Nanobody designs against a Campylobacter monooxygenase

Target, antibiotic biosynthesis monooxygenase from Campylobacter: MIVVMNKFNIKNEFVDEFIERWKNRNSYLSSVDGFVEFHLLKASPETNYCVVSSFVKWQNFKSFENWTKSNEFKKAHANAGETAHMHFKNANLEIYEVVI

Starting nanobody, numbered sequentially along the chain: QVQLVESGGGLVQAGGSLRLSCAASGRTLTIRYYGWFRQAQGKEREFVATIFRGDGSTYYTNSVKGRFTISRDDATNTVYLQMNSLKPEDTAIYYCAALRGFLPSPEMDEDWFNYWGQGTQVTVSS

In silico complex, binder last:
């Protein structure tokens, strides 16, 4: 099992709007083979930005890779440019193995 | 840490071809995009091409469409830029870049890329 975290650095004035867009998104994840669970996480704010991170647990790395190859992934990310102005700096993707 | 090393640059006559390579090493599993940028002397660095590691979809700046092809070999973790029908205006330093994550936009702003190679010179003589 793995966890994939996509950590976004969101300008403080856009944090609530960014989270609201995630709440209202068309999610394709629950039907994807090897998907386990999803959370959206929010850190304490920094001076100019707040970290908002997706947390997705997958059965294995292959399942995550297959999702990124799918047309459904591409559709889910088609409107990502609409939020480009909300980002303070580039996102940071992290991958963890679940060891317990 | 990710390291990117470009190779394959050089001098070529107009109308000729070159293939650039970018060897990626280190913790590359989180890299979802690779790209090529270029900087001509006295100009700003500009986007050339990107490839998404997931489905292999590609995007090109208009001035290189139909002449340049970005590709990636999964087995060797190497990114290529095949440059055909080269013109003197293609003369630049070419940089390989890598991004840890997913882009918010199909336009490939260099500020989104986490890792950069040192560049390789391409010179197209008339």
């Amino acid at each position: 099992m793995i966890v994939v975290m996509n950590k976004f650095n969101i300008k403080n004035e856009f944090v609530d709007e960014f989270i609201e867009r995630w709440k209202n998104r068309n999610s394709y994840l629950s039907s994807v083979d090897g998907f386990v669970e999803f959370h959206l996480l929010k850190a304490s704010p920094e001076t100019n930005y707040c970290v908002v991170s997706s947390f997705v647990k997958w059965q294995n790395f292959k399942s995550f890779e297959n999702w990124t190859k799918s047309n459904e992934f591409k559709k889910a990310h088609a409107n990502a440019g609409e939020t480009a102005h909300m980002h303070f700096k580039n996102a940071n993707l992290e991958i963890y193995e679940v060891v317990i | 840490q990710v390291q990117l090393v470009e190779s394959g640059g050089g001098l070529v006559q107009a109308g000729g071809s070159l293939r650039l390579s970018c060897a990626a090493s280190g913790r590359t599993l989180t890299i979802r995009y690779y790209g090529w940028f270029r900087q001509a002397q006295g100009k700003e660095r500009e986007f050339v091409a990107t490839i998404f590691r997931g489905d292999g979809s590609t995007y090109y700046t208009n001035s290189v469409k139909g002449r340049f092809t970005i590709s990636r070999d999964d087995a060797t973790n190497t990114v290529y830029l095949q440059m055909n029908s080269l013109k003197p205006e293609d003369t630049a330093i070419y940089y390989c870049a890598a991004l840890r994550g997913f882009l918010p936009s199909p336009e490939m702003d260099e500020d989104w890329f986490n890792y950069w190679g040192q560049g390789t010179q391409v010179t197209v003589s008339s």

All structures and effects on binding here are computed estimates, not measurements.

1. Does the binder gain or lose affinity with Arg32→Met in CDR1? Prediction: it gains affinity. Methionine rests against the target's Phe64 and Leu93, as arginine did, and an uncharged side chain probably suits these oily neighbours better. The binder's Trp112 also trades a backbone hydrogen bond to target Asn90 for contact with Ala91. This design becomes the baseline.

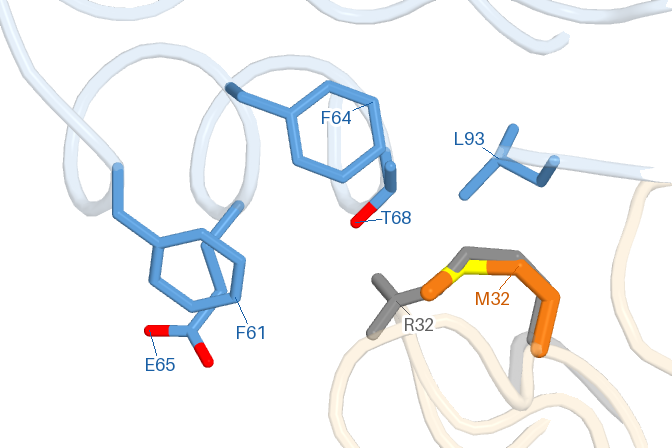
Arg32→Met near Phe64 and Leu93, with the old side chain gray, the new one orange and target residues blue. In every panel, a dashed line is a polar contact in that particular model; only those that persist from model to model count as bonds in the text.

2. With Asn114→Asp in CDR3, does the binder hold the target any differently? Prediction: yes, it loses much of its hold. Asparagine hydrogen-bonds to the backbone of target Ala91, whereas aspartate bonds to Asn90 instead. The binder's Arg100 and Phe102 also let go of target Leu93. Aspartate's side chain cannot donate a hydrogen bond, which may be what the Ala91 backbone needs. The baseline stays.

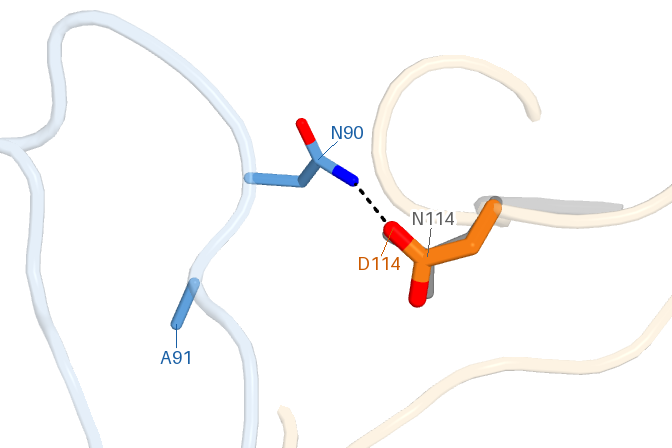
Asn114→Asp beside target Asn90 and Ala91.

3. Verdict on Pro104→Gly in CDR3? Prediction: detrimental. Proline makes a backbone hydrogen bond with target Gly81 and leans on Ala84, while glycine only grazes His77 and Ala80. The loop gains contacts with target Asn6 and Phe8, but binder Arg100 loses its backbone bond with Leu93. In this setting, the rearrangement seems to cost more than it returns, and the swap is dropped.

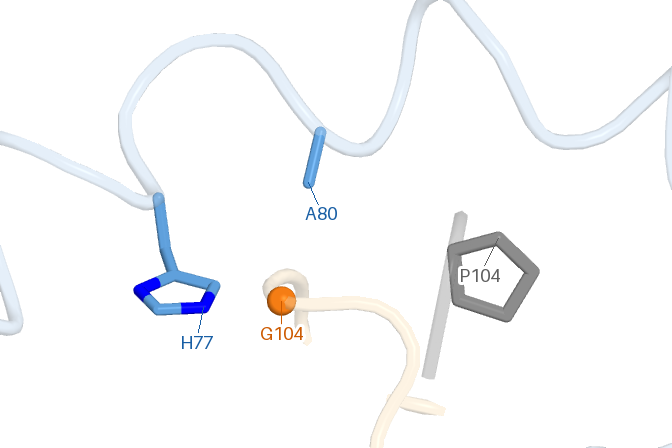
Pro104→Gly near target His77 and Ala80, with the old binder laid onto the new pose.

4. Would a design with Gly54→Ile in CDR2 bind better or worse than the baseline? Prediction: far worse. Glycine lies just within reach of the target's helical Thr68 and Lys69. With isoleucine, no reliable bound arrangement emerges, so there are no new contacts to read. A branched side chain may crowd the helix or strain the binder's loop. Glycine stays.

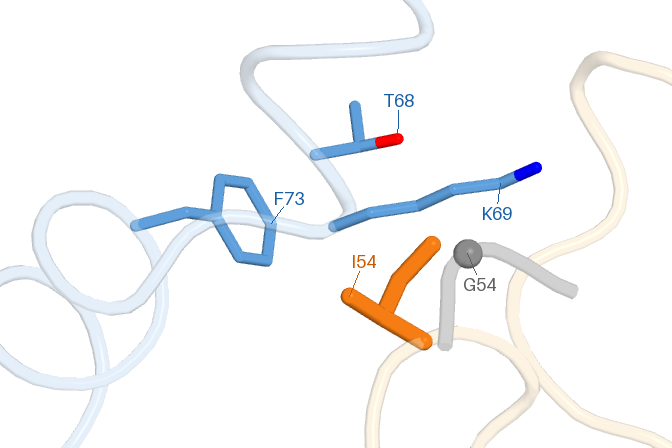
Gly54→Ile with target Thr68, Lys69 and Phe73.

5. Does Arg100→Ile in CDR3 deserve priority? Prediction: no, binding falls sharply. Arginine hydrogen-bonds to target Asn92 and pairs backbone to backbone with Leu93. Isoleucine touches both of these strand residues but bonds to neither. Nonpolar contact appears to be a poor substitute for hydrogen bonding along this strand, even though binder Leu103 newly reaches target Asn90 and Ala91. The baseline is unchanged.

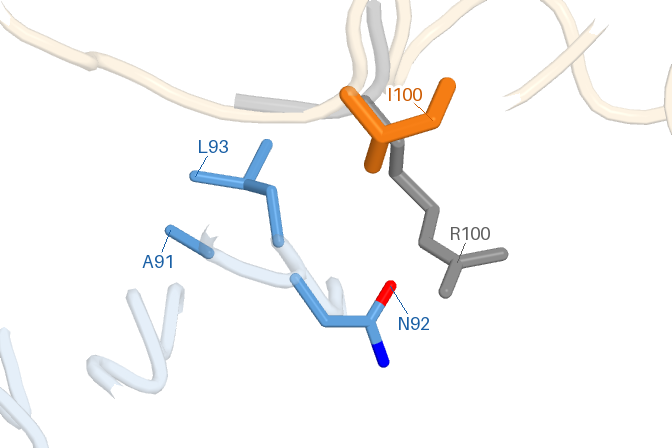
Arg100→Ile beside target Ala91, Asn92 and Leu93.

6. What's the verdict on Phe102→Leu in CDR3? Prediction: favourable, with improved binding. Leucine keeps phenylalanine's contacts with target Phe64, Phe73 and Leu93, exchanges Thr68 for Trp67, and makes a backbone hydrogen bond to Asn6. The smaller, more flexible side chain may settle more easily among these aromatic rings. The binder's Ser105 and Trp112 also gain contacts with target Ala80 and Phe8, respectively. This is the new baseline.

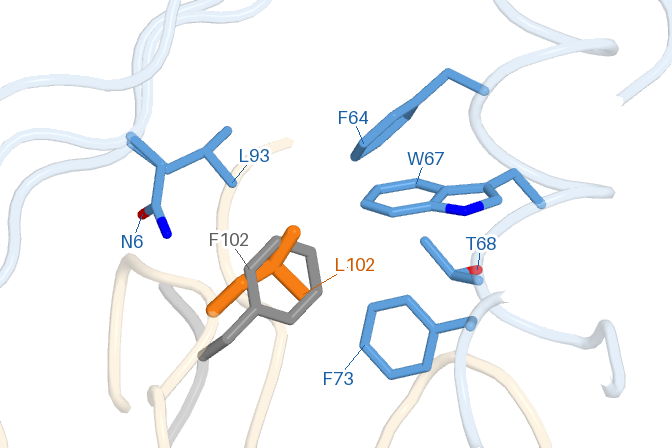
Phe102→Leu among target Asn6, Phe64, Trp67, Phe73 and Leu93.

7. Is affinity gained or lost with Thr30→Asn + Gly101→Ala? Prediction: a great deal is lost. In CDR1, Asn30 keeps threonine's contacts with target Leu93 and Ile95 and adds a hydrogen bond to the Leu93 backbone. In CDR3, Ala101 presses on target Ala91, which glycine only skimmed. Further along, binder Asp109 loses its salt bridge with target Lys89. The added methyl group may displace CDR3, but neither swap is tested alone. Both are discarded.

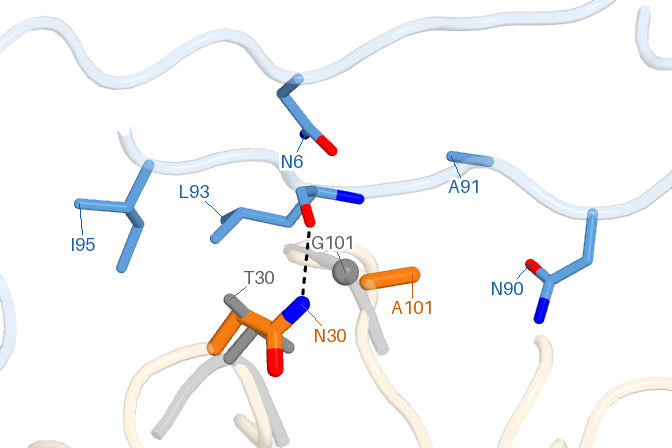
Thr30→Asn + Gly101→Ala with target Asn6, Ala91, Leu93 and Ile95.

8. Does Asp55→Glu + Leu99→Ile + Gly101→Leu change the binder's hold? Prediction: yes, it weakens greatly, and no dependable pose is found. In the baseline, CDR2's Asp55 forms a salt bridge with target Lys74, Leu99 has no lasting target contact, and Gly101 sits close to target Asn6, Ala91 and Leu93. Crowding at 101 is plausible, though the other swaps could contribute. None is kept.

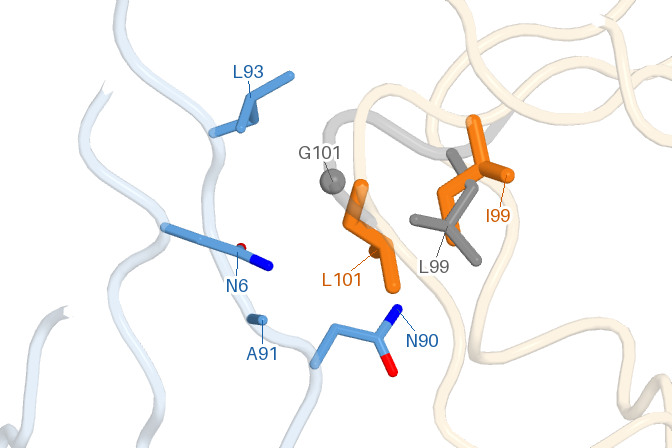
Gly101→Leu and Leu99→Ile near target Asn6, Ala91 and Leu93.

9. Verdict on Gly54→Asp in CDR2? Prediction: strongly detrimental. Glycine's light touch on target Thr68 and Lys69 gives way to a complex that cannot be placed with confidence. A negative charge near a lysine might look attractive, but aspartate fares as poorly as isoleucine. This suggests that space or backbone shape matters more here than polarity. The baseline stands.

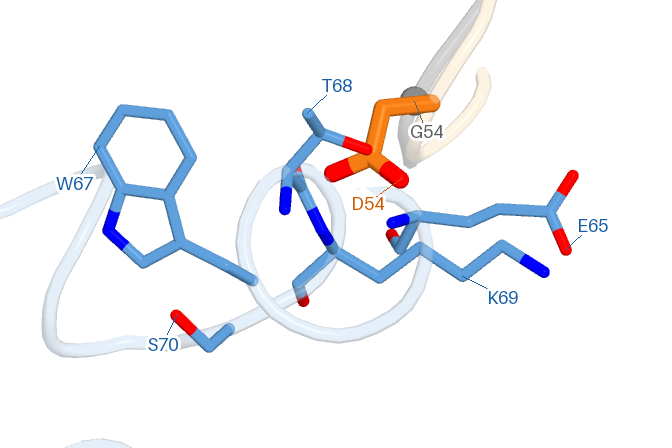
Gly54→Asp laid onto the earlier design's pose, near target Thr68 and Lys69.

10. Would Asp55→Asn + Pro104→Ile bind better or worse than the baseline? Prediction: much worse, with no trustworthy pose. Asparagine removes the charge that pairs with target Lys74, and isoleucine replaces a proline that now nestles against target Phe8 and Ala80. Either the missing salt bridge or a reshaped CDR3 could be responsible. Neither swap carries forward.

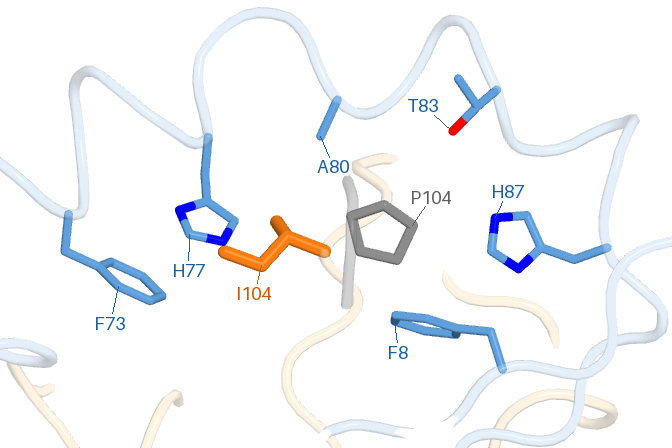
Pro104→Ile laid onto the earlier design's pose, near target Phe8, His77 and Ala80.

11. Should Pro104→Gly + Glu107→Pro, both in CDR3, get priority? Prediction: yes, binding rises. Gly104 gives up proline's packing with target Phe8 and Ala80 and only brushes Phe73, His77 and Ala80. Pro107 loses glutamate's faint contacts with target Ala84 and Lys89. These contacts do not explain the gain. Glycine alone was unfavourable in design 3, so its effect may depend on Pro107 or on the Leu102 adopted since. The pair joins the baseline.

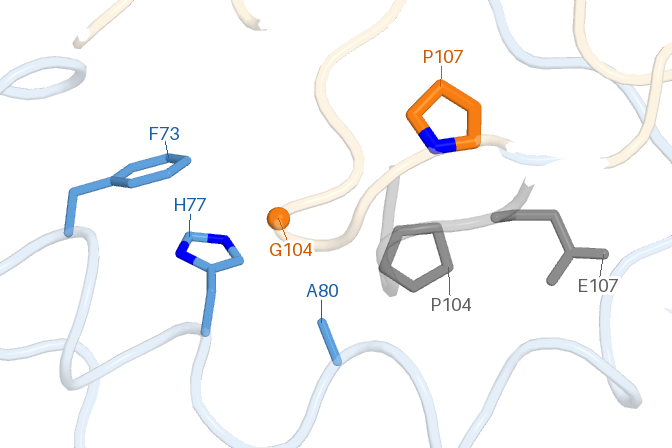
Pro104→Gly + Glu107→Pro with target Phe73, His77 and Ala80, the old binder laid onto the new pose.

12. What's the verdict on Asn114→Gln in CDR3? Prediction: neutral, with binding about the same. Glutamine keeps the hydrogen bond to the backbone of target Ala91, while binder Met32 gains contact with target Leu93 and Arg100 loses its packing there. Taken with the aspartate result, this suggests that the amide matters more than its exact reach. The baseline keeps asparagine.

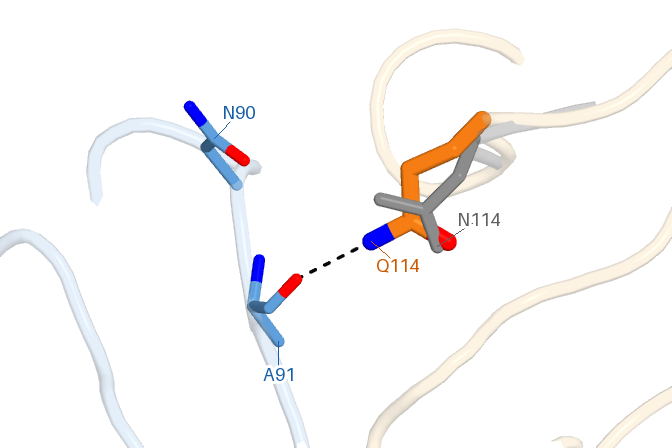
Asn114→Gln beside target Asn90 and Ala91.

13. Does Leu29→Pro + Asp55→Phe + Asp109→Asn gain or lose affinity? Prediction: it loses heavily. CDR1's Pro29 still touches target Phe61. Phe55 lies against target Lys69, Phe73 and Lys74 and makes a backbone hydrogen bond with Thr68, but the Lys74 salt bridge is gone. Asn109 leaves target Lys89, and binder Arg100 loses its backbone bond with Leu93. These losses probably outweigh new salt bridges from binder Arg53 and Asp74 to target Glu65 and Lys69, respectively. The set is dropped.

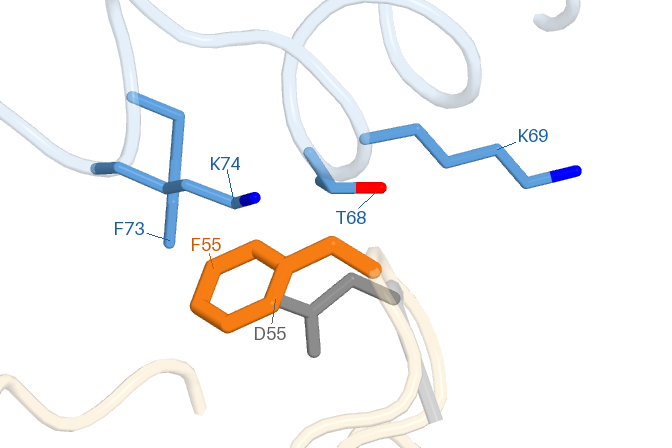
Asp55→Phe with target Thr68, Lys69, Phe73 and Lys74.

14. With Asp111→Ala + Asn114→Gly in CDR3, is the hold any different? Prediction: yes, it weakens. Asp111 lies against target Lys89, and Asn114 bonds to the Ala91 backbone; their replacements merely graze Asn90. Binder Trp112 also slips off Lys89. Trimming both side chains seems to loosen the grip on this target loop, although the share of each is unknown. The baseline stays.

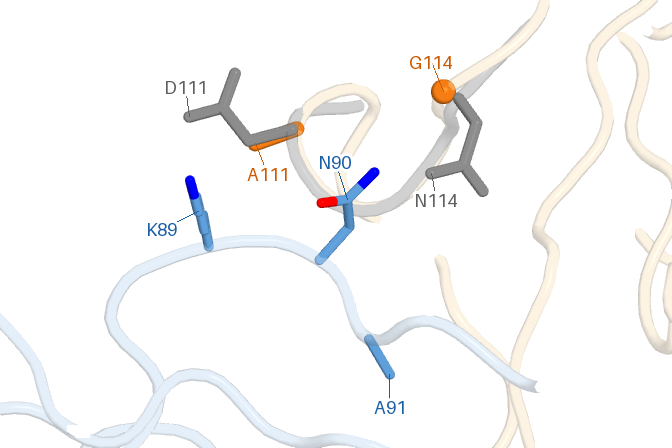
Asp111→Ala + Asn114→Gly near target Lys89, Asn90 and Ala91.

15. Verdict on Arg53→Lys + Gly54→Phe + Gly101→Val? Prediction: very detrimental. Lys53 loses arginine's slight contact with target Phe61 and Glu65. Where the glycines scarcely met the target, Phe54 spreads over Phe61, Phe64, Glu65, Thr68 and Lys69, and Val101 meets Phe8, Ala91 and Asn92. More contact need not mean a better fit: the added bulk may distort the loops, in line with the earlier swaps at both glycines. None is retained.

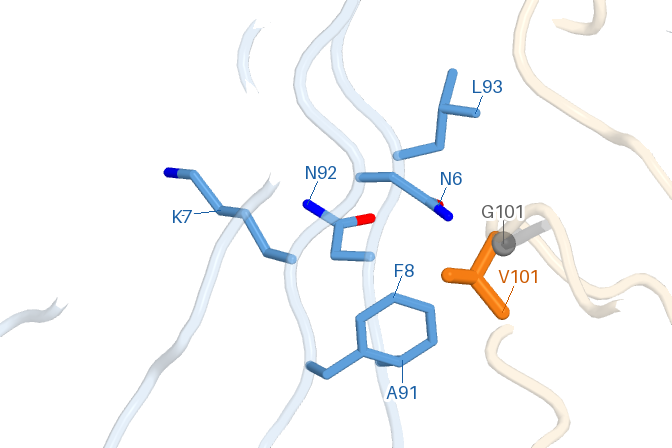
Gly101→Val with target Phe8, Ala91 and Asn92.

16. Would Leu29→Arg + Arg100→Ser + Ser105→Phe bind better or worse than the baseline? Prediction: better. Arg29 keeps the contact with target Phe61. Ser100 gives up a backbone bond with target Asn92 but, unlike isoleucine, preserves the pairing with Leu93 and adds another hydrogen bond to that backbone. Phe105 extends serine's contact with target Ala80 to Gly81 and Ala84, small residues that plausibly leave room for a ring. Binder Arg53 also forms a salt bridge with target Glu65. No single swap can be credited, and all are kept.

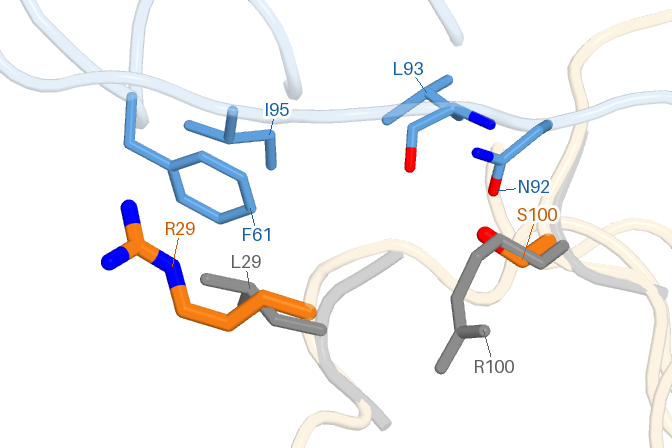
Arg100→Ser and Leu29→Arg with target Phe61, Asn92 and Leu93.

The best design overall is design 16, which carries Leu29→Arg + Arg32→Met + Arg100→Ser + Phe102→Leu + Pro104→Gly + Ser105→Phe + Glu107→Pro. It is predicted to bind far better than the starting nanobody, with a confidently modelled interface.

Final sequence: QVQLVESGGGLVQAGGSLRLSCAASGRTRTIMYYGWFRQAQGKEREFVATIFRGDGSTYYTNSVKGRFTISRDDATNTVYLQMNSLKPEDTAIYYCAALSGLLGFPPMDEDWFNYWGQGTQVTVSS

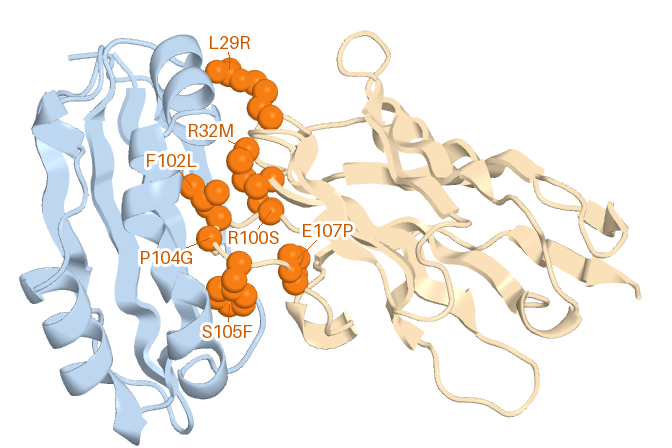
The final complex, with the target pale blue, the binder pale orange and side chains that differ from the start shown as orange spheres.

The predictions favour flexible, nonpolar side chains against the target's aromatic patch: methionine at binder position 32 against Phe64, and leucine at 102 against Phe64, Trp67 and Phe73. These are the gains traced to single swaps. Around them, the best design sets binder Arg29 against target Phe61, Thr30 against Leu93 and Ile95, Phe52 against Thr68 and Phe73, and Phe105 against Ala80, Gly81 and Ala84.

Along the target's strand and adjoining loop, the predictions favour hydrogen bonding. Binder position 100 should preserve backbone pairing with Leu93, and 114 should offer an amide to the Ala91 backbone, with Trp112 covering target His87, Lys89 and Asn90. The best design also matches charges, placing binder Asp55 by target Lys74, Asp109 and Asp111 by Lys89, and Arg53 by Glu65, though none of these is tested alone.

The predictions argue against isoleucine at binder position 100, aspartate at 114, and side chains in place of Gly54 or Gly101, although Gly101 is only ever changed alongside other residues. Glycine at 104 is favoured only in the company of Leu102 and Pro107, so it is best carried over with them.